# A minibinder on the helical face of an SCP2 domain

The surface covered by this 73-residue minibinder belonged to an SCP2 domain-containing protein from Chloroflexota. It was made of helices and neighbouring loops, with leucine and phenylalanine side chains lying among charged and polar groups.

Target sequence: MADIEFPSVEWFQALADITKEDPTYRKFGRLNAVIVFKCGDKHISTNFDVLNIHEIREVGENARRDADFVIEMEPDVWRGMLDDIKKNGHASLDWTLNTLDLRFDEPIHRNELQDGFKADMFFRYNPSLQAFFDNAAKIPTKFVAPVA

Starting binder: DREIKNYIYIDLGELKIWVMEKGGLDEASAERAEELFAKAENALDAAEGDDYDDYYAALREIFEYYREAKRAQ

Backbone model:
Amino acid sequence: MADIEFPSVEWFQALADITKEDPTYRKFGRLNAVIVFKCGDKHISTNFDVLNIHEIREVGENARRDADFVIEMEPDVWRGMLDDIKKNGHASLDWTLNTLDLRFDEPIHRNELQDGFKADMFFRYNPSLQAFFDNAAKIPTKFVAPVA
Amino acid sequence: DREIKNYIYIDLGELKIWVMEKGGLDEASAERAEELFAKAENALDAAEGDDYDDYYAALREIFEYYREAKRAQ
Repeated sequence: MADIEFPSVEWFQALADITKEDPTYRKFGRLNAVIVFKCGDKHISTNFDVLNIHEIREVGENARRDADFVIEMEPDVWRGMLDDIKKNGHASLDWTLNTLDLRFDEPIHRNELQDGFKADMFFRYNPSLQAFFDNAAKIPTKFVAPVA
Repeated sequence: DREIKNYIYIDLGELKIWVMEKGGLDEASAERAEELFAKAENALDAAEGDDYDDYYAALREIFEYYREAKRAQ
């Protein structure tokens, strides 16, 4: 498999294809949310429809309002997380989504509508999301060089 | 399933280690955080079937408390 640029629709599609067949992900089952992943100026929307991970597309910032929540990190944080997962086969203590949500001044999960039900979604679906990103260990990721 | 519950319990334990050992809380805040972790552990132990709502709420309380405690420091 040739190297795949992160962030991109192709990258999230490759991750989705692996994750759909992952027994760990299937065991947790039931992630049911539209999530926007924001890395720098790029927003990738993904529809987690239980075991069907689909409708993966690049969107604009205004599409955040249509998502159930957003996962937002700076590009170097995304790279650090993905590098850690590649090295270890899964996120280590400092690089889990839970840890990343606490480690900085702002949480990584964002809820535009501040709906009480949606406020719990990050926590409810965290094991599924962690399993999804842990599968990035199987993707040959290429990062864009930082802009000086 | 007990296998799923065990996985979540390990995940909670790792979070507890990070918060308590690397989180930088002062002593009073660490004592309160430990109480909130115990609450989450009890909620996880009590969870039945697919009903983990008390656990998710307890977990959210930990995150909210940690951020408020850090902000106050």

All structures and outcomes described here were computed, and none was tested in the laboratory.

The binder engaged the target through its first and third helices. Helix 1 reached from the target's Lys27 and Phe28 to its Leu93 and Asp94, while helix 3 ran from the target's Phe123 and Arg124 to the loop after its Leu102. Each binder mutant was made from, and compared with, the best design so far, called the baseline.

## Around the target's Leu93 and Leu102

The first mutation, Tyr66 to Phe, removed the hydroxyl from a helix 3 ring that rested on the target's Leu102. Predicted binding was essentially unchanged. Phe66 kept that contact, suggesting that the hydroxyl added little, and the starting design remained the baseline.

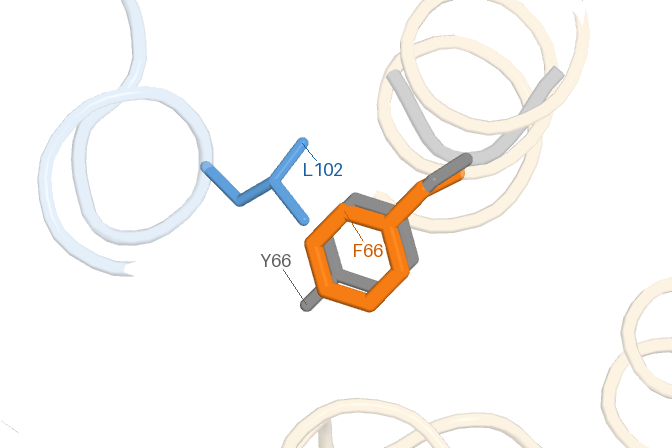
Tyr66 to Phe beside the target's Leu102, with the old side chain gray, the new one orange and target residues blue. Dashes in these pictures mark polar contacts in a single prediction; the description keeps to bonds found in a majority of the models.

On helix 1, Glu14 to Ser shortened a side chain that only grazed the target's Leu93. The mutant came out level in the prediction and was not kept. Serine was just as marginal a contact, so the glutamate had probably contributed little.

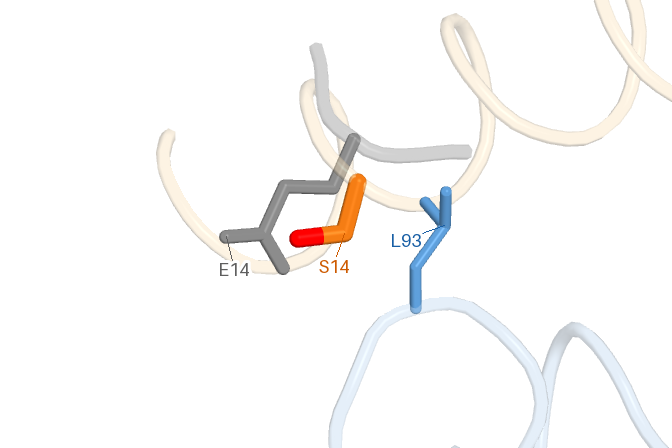
Glu14 to Ser near the target's Leu93.

Tyr66 to Glu was combined with Arg67 to Lys. Tyr66 lay on the target's Leu102, while Arg67 hydrogen-bonded to the backbone of the target's Asp101, Phe104 and Asp105 and leaned on its Glu106 and Pro107. Predicted binding was far weaker, and the pair was rejected. Glu66 scarcely reached the leucine, and Lys67 bonded to the target backbone at Asp101, Leu102 and Phe104 but lost the rest of the loop. A charge beside a nonpolar patch and the loss of arginine's broad guanidinium group were both plausible costs.

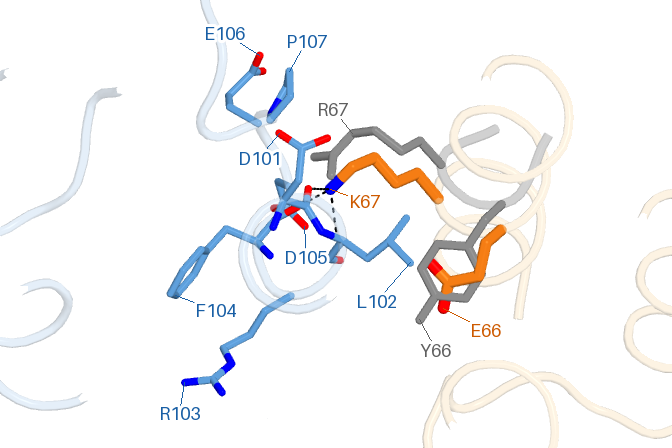
Tyr66 to Glu and Arg67 to Lys against target residues Asp101 to Pro107.

## The target's Phe123, Phe28 and their surroundings

Val19 to Met changed a helix 1 residue at the fringe of the target's Leu102, and Tyr56 to Met replaced a helix 3 ring lying against the target's Phe123 and Arg124. The prediction hardly moved, so the baseline stood. Met19 stayed peripheral, while Met56 kept both of tyrosine's partners and added the target's Asp120, apparently an adequate substitute for the ring.

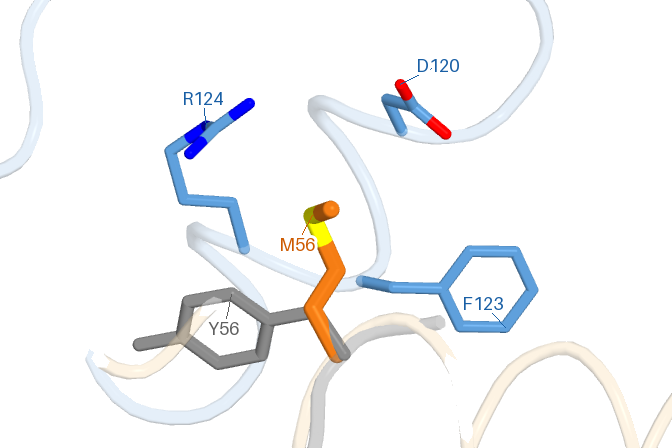
Tyr56 to Met with the target's Asp120, Phe123 and Arg124.

Early in helix 1, Ile4 to Phe enlarged a residue touching the target's Lys27 and Phe28. This mutant came out ahead in the prediction and became the baseline. Phe4 met the target's Phe28 and Pro127, and the binder's Tyr7 also reached that proline. An aromatic ring probably matched these cyclic side chains better than isoleucine had.

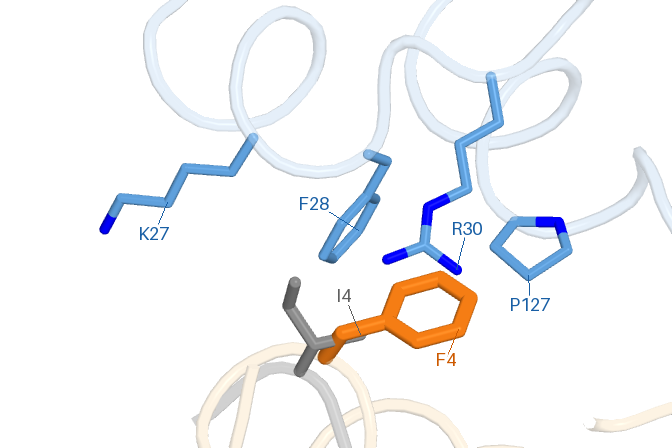
Ile4 to Phe among the target's Lys27, Phe28, Arg30 and Pro127.

Glu14 to Lys reversed the charge near the target's Leu93, while Leu59 to Phe enlarged a helix 3 contact with the target's Phe123. Predicted binding stayed about the same, and neither was retained. Lys14 lay along the target's Leu93 and bonded to its Ala91 backbone, and Phe59 added its Asn126. Losses may have offset these gains: the binder's Trp18 gave up a hydrogen bond to the target's Asp94, and binder Tyr56 left target Phe123.

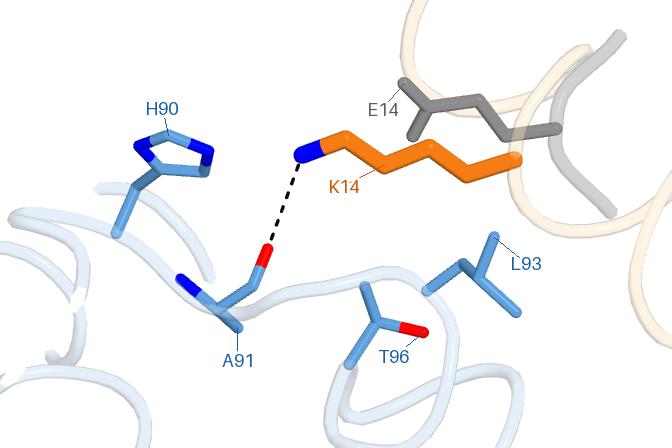
Glu14 to Lys near the target's His90, Ala91, Leu93 and Thr96.

Ile17 to Tyr came with Arg60 to Ile. Ile17 had skimmed the target's Leu93, and Arg60 had formed a salt bridge with the target's Asp120 while touching its Ala119 and Phe123. The pair tied with the baseline in the prediction and was set aside. Tyr17 made fuller contact with the leucine, and Ile60 still touched the target's Asp120 and Phe123. Either the salt bridge mattered little or its loss was compensated.

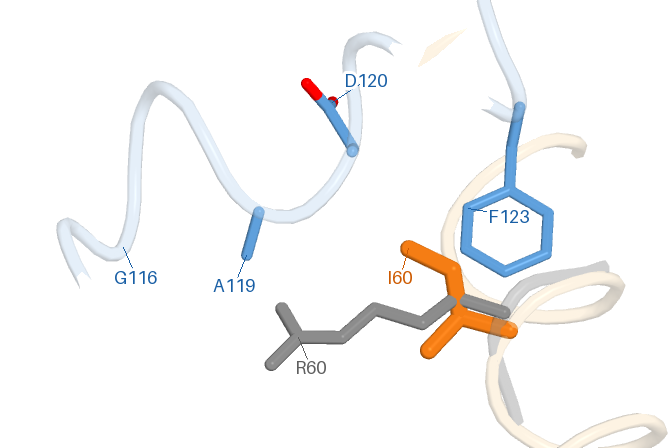
Arg60 to Ile with the target's Gly116, Ala119, Asp120 and Phe123.

## The target's Asn98 and the charged rim

In the middle of helix 1, Leu15 to Val trimmed a residue in only faint contact with the target's Asn98 and Leu102. Predicted binding was stronger, and Val15 joined the baseline. It settled against the asparagine, and the binder's Arg67 gained a salt bridge to the target's Asp101, although binder Phe4 slipped off target Pro127. The shorter side chain may have let the helices seat more comfortably.

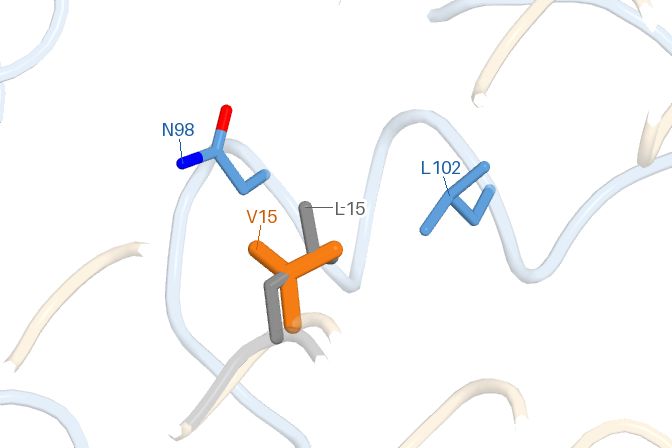
Leu15 to Val beside the target's Asn98 and Leu102.

Arg60 to His again removed the binder's salt-bridge partner for the target's Asp120. No real difference emerged in the prediction, and arginine stayed. His60 hydrogen-bonded to the aspartate and still covered the target's Ala119 and Phe123, suggesting that a full positive charge was unnecessary.

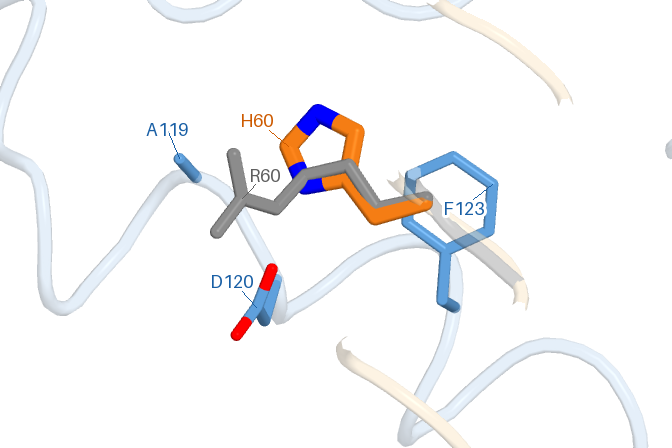
Arg60 to His with the target's Ala119, Asp120 and Phe123.

Lys22 to Tyr was paired with Tyr66 to Leu. The helix 1 lysine had touched the target's Leu93 and formed a salt bridge with its Asp94, and Tyr66 had covered its Leu102. The mutant fell behind in the prediction and was dropped. Both leucine contacts survived, but the salt bridge disappeared and the binder's Trp18 lost the target's Arg103. The missing charge pair was a likely cause, though neither mutation was tested alone.

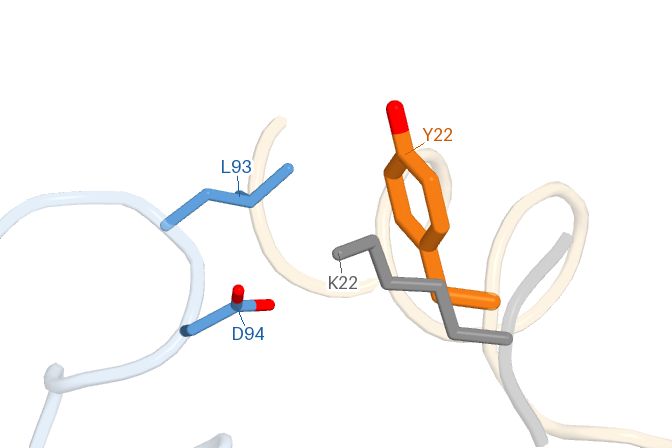
Lys22 to Tyr beside the target's Leu93 and Asp94.

Ile8 to Gln made a helix 1 contact with the target's Pro127 polar. Predicted binding held steady, leaving the baseline in place. Gln8 hardly reached the proline, but the binder's Phe4 regained it, perhaps making up the difference.

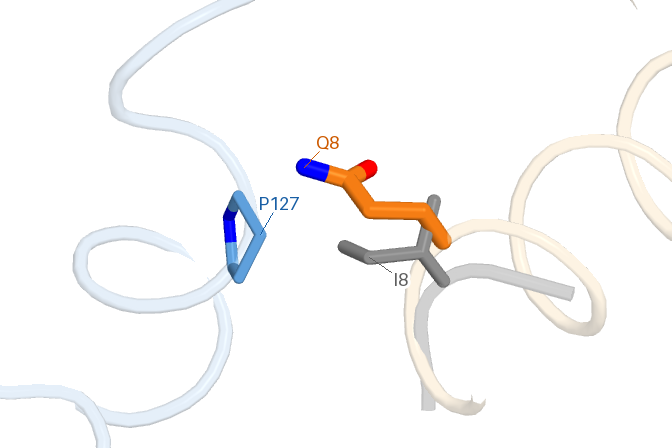
Ile8 to Gln near the target's Pro127.

On helix 3, Asp53 to Tyr replaced a residue salt-bridged to the target's Arg124. The predicted result was a draw, and the mutation was not adopted. Tyr53 lay against the arginine, apparently trading charge attraction for packing of similar worth.

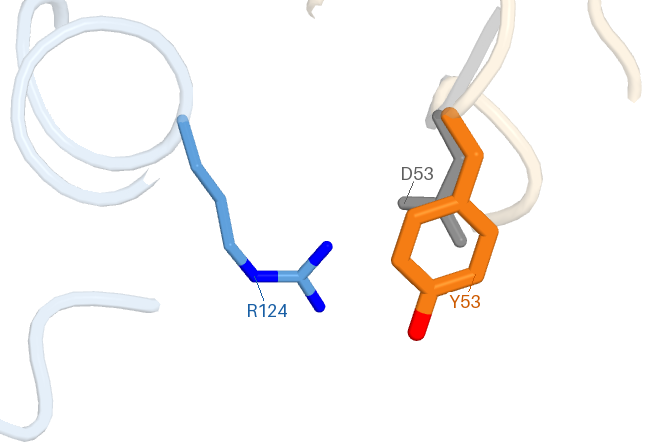
Asp53 to Tyr beside the target's Arg124.

## From the target's Leu102 to its Pro127

Val15 to Ile and Leu59 to Tyr together enlarged residues touching the target's Asn98 and Phe123, respectively. Predicted binding weakened, so the baseline was kept. Ile15 spread across the target's Asn98, Thr99 and Leu102, and Tyr59 hydrogen-bonded to that asparagine. Crowding there may have outweighed the added contacts, but this mutant alone could not show which mutation was responsible.

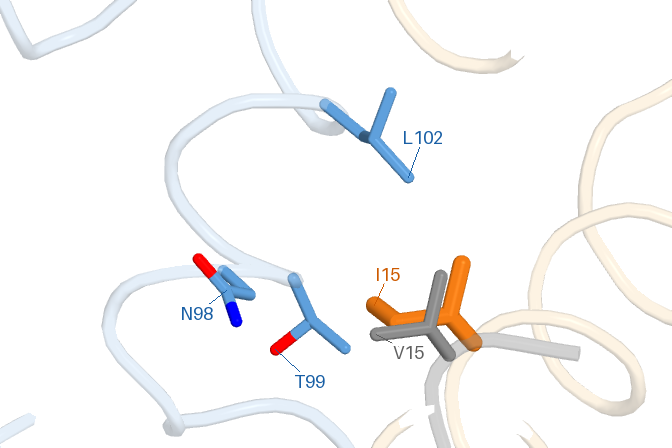
Val15 to Ile with the target's Asn98, Thr99 and Leu102.

Tyr66 to His put a smaller, more polar ring where tyrosine met the target's Leu102. It came out even in the prediction and was not carried forward. His66 held the contact, as phenylalanine had, suggesting that several kinds of ring could serve.

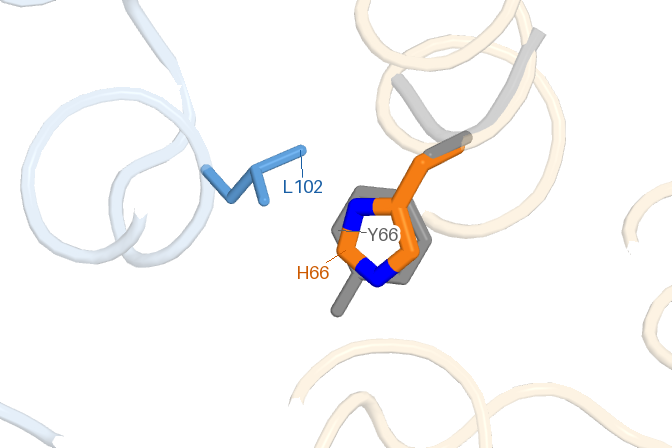
Tyr66 to His beside the target's Leu102.

Ala57 to Lys added a positive charge at a helix 3 position that just brushed the target's Asp120. Predicted binding was much the same, and alanine remained. The lysine formed no salt bridge, so proximity to the acid was apparently not enough.

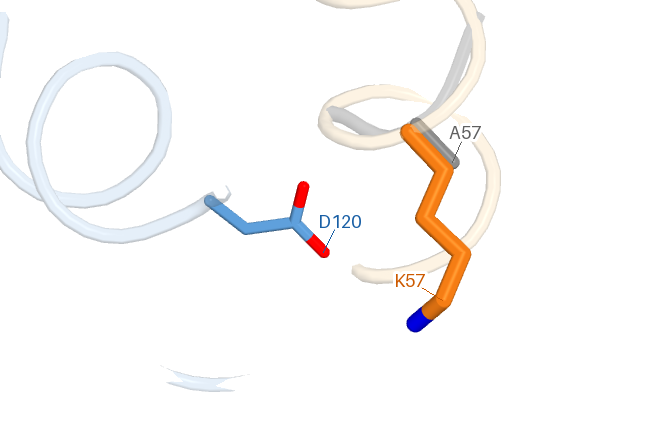
Ala57 to Lys near the target's Asp120.

Asp1 to Ser altered the binder's N-terminus, in slight contact with the target's Phe28, while Ile8 to Leu reshaped a residue resting on the target's Pro127. The prediction put this mutant ahead, and both mutations entered the baseline. Ser1 only grazed the target's Arg30, and Leu8 eased away from the proline as the binder's Phe4 returned to it. Gln8 had produced similar shifts without benefit, so the contacts did not explain the gain.

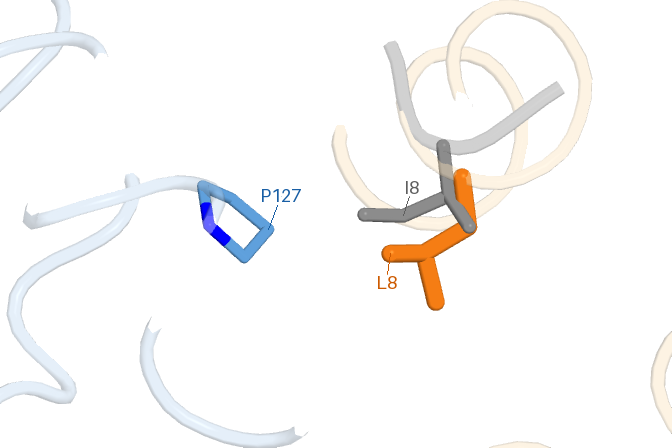
Ile8 to Leu near the target's Pro127.

Leu59 to Tyr was then made alone, replacing the leucine against the target's Phe123. Predicted binding was weaker, and leucine was retained. Tyr59 kept that contact and hydrogen-bonded to the target's Asn98, but the binder's Val15 lost its hold on the asparagine. Since phenylalanine had been tolerated in an earlier double mutant, the hydroxyl was a likelier problem than the ring.

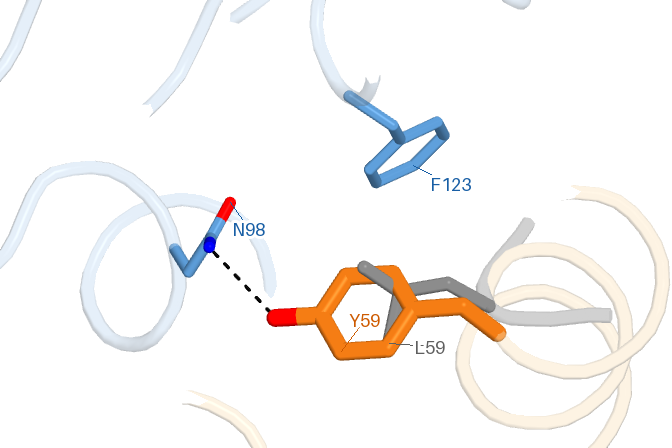
Leu59 to Tyr with the target's Asn98 and Phe123.

Phe63 to Tyr added a hydroxyl to a helix 3 ring nestled among the target's Asn98, Asp101, Leu102 and Phe123. The mutant came out behind in the prediction and was discarded. Tyr63 exchanged packing against the asparagine for a hydrogen bond, which probably did not repay the cost of taking the hydroxyl out of water.

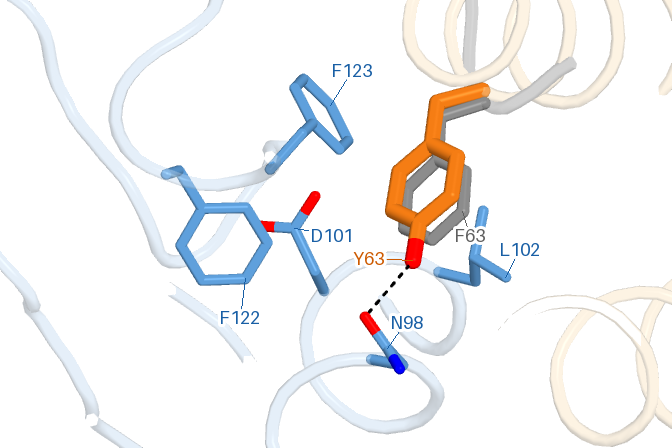
Phe63 to Tyr among the target's Asn98, Asp101, Leu102, Phe122 and Phe123.

## The interface as a whole

The best design of the series carried Asp1 to Ser, Ile4 to Phe, Ile8 to Leu and Leu15 to Val. Its predicted binding was far stronger than that of the starting design, and its interface was modelled with confidence.

Final binder: SREFKNYLYIDLGEVKIWVMEKGGLDEASAERAEELFAKAENALDAAEGDDYDDYYAALREIFEYYREAKRAQ

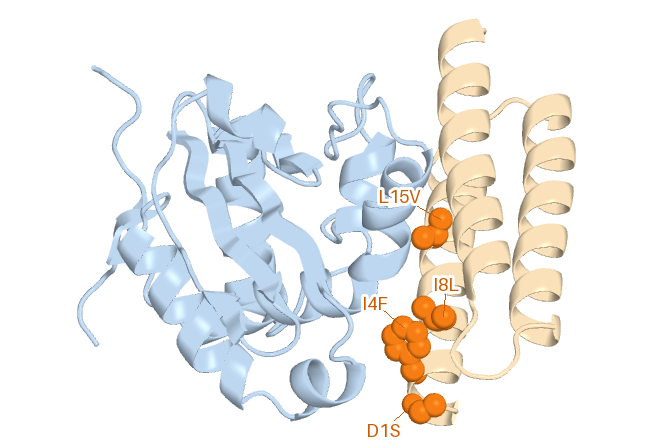
The final complex, with the target pale blue, the binder pale orange and side chains that differ from the start as orange spheres.

On helix 1, the predictions favored an aromatic ring at position 4 against the target's Phe28 and a compact valine at 15 against its Asn98. Ser1 and Leu8 were favored as a pair. Trp18, never varied, spanned the target's Leu93, Thr99, Leu102 and Arg103, and Lys22 paired with its Asp94.

On helix 3, they favored nonpolar Leu59 and Phe63 over the target's Phe123, a ring at 66 on its Leu102, and Arg67 beside its Asp101 and the following loop. The evidence for keeping Lys22, Arg67 and a ring at 66 came from double mutants. Binder positions 14, 17, 19, 53, 56, 57 and 60 tolerated the substitutions tried.

The predictions argued against tyrosine at 59 or 63, even when it gained a hydrogen bond to the target's Asn98, and most strongly against an acid at 66 combined with the loss of Arg67.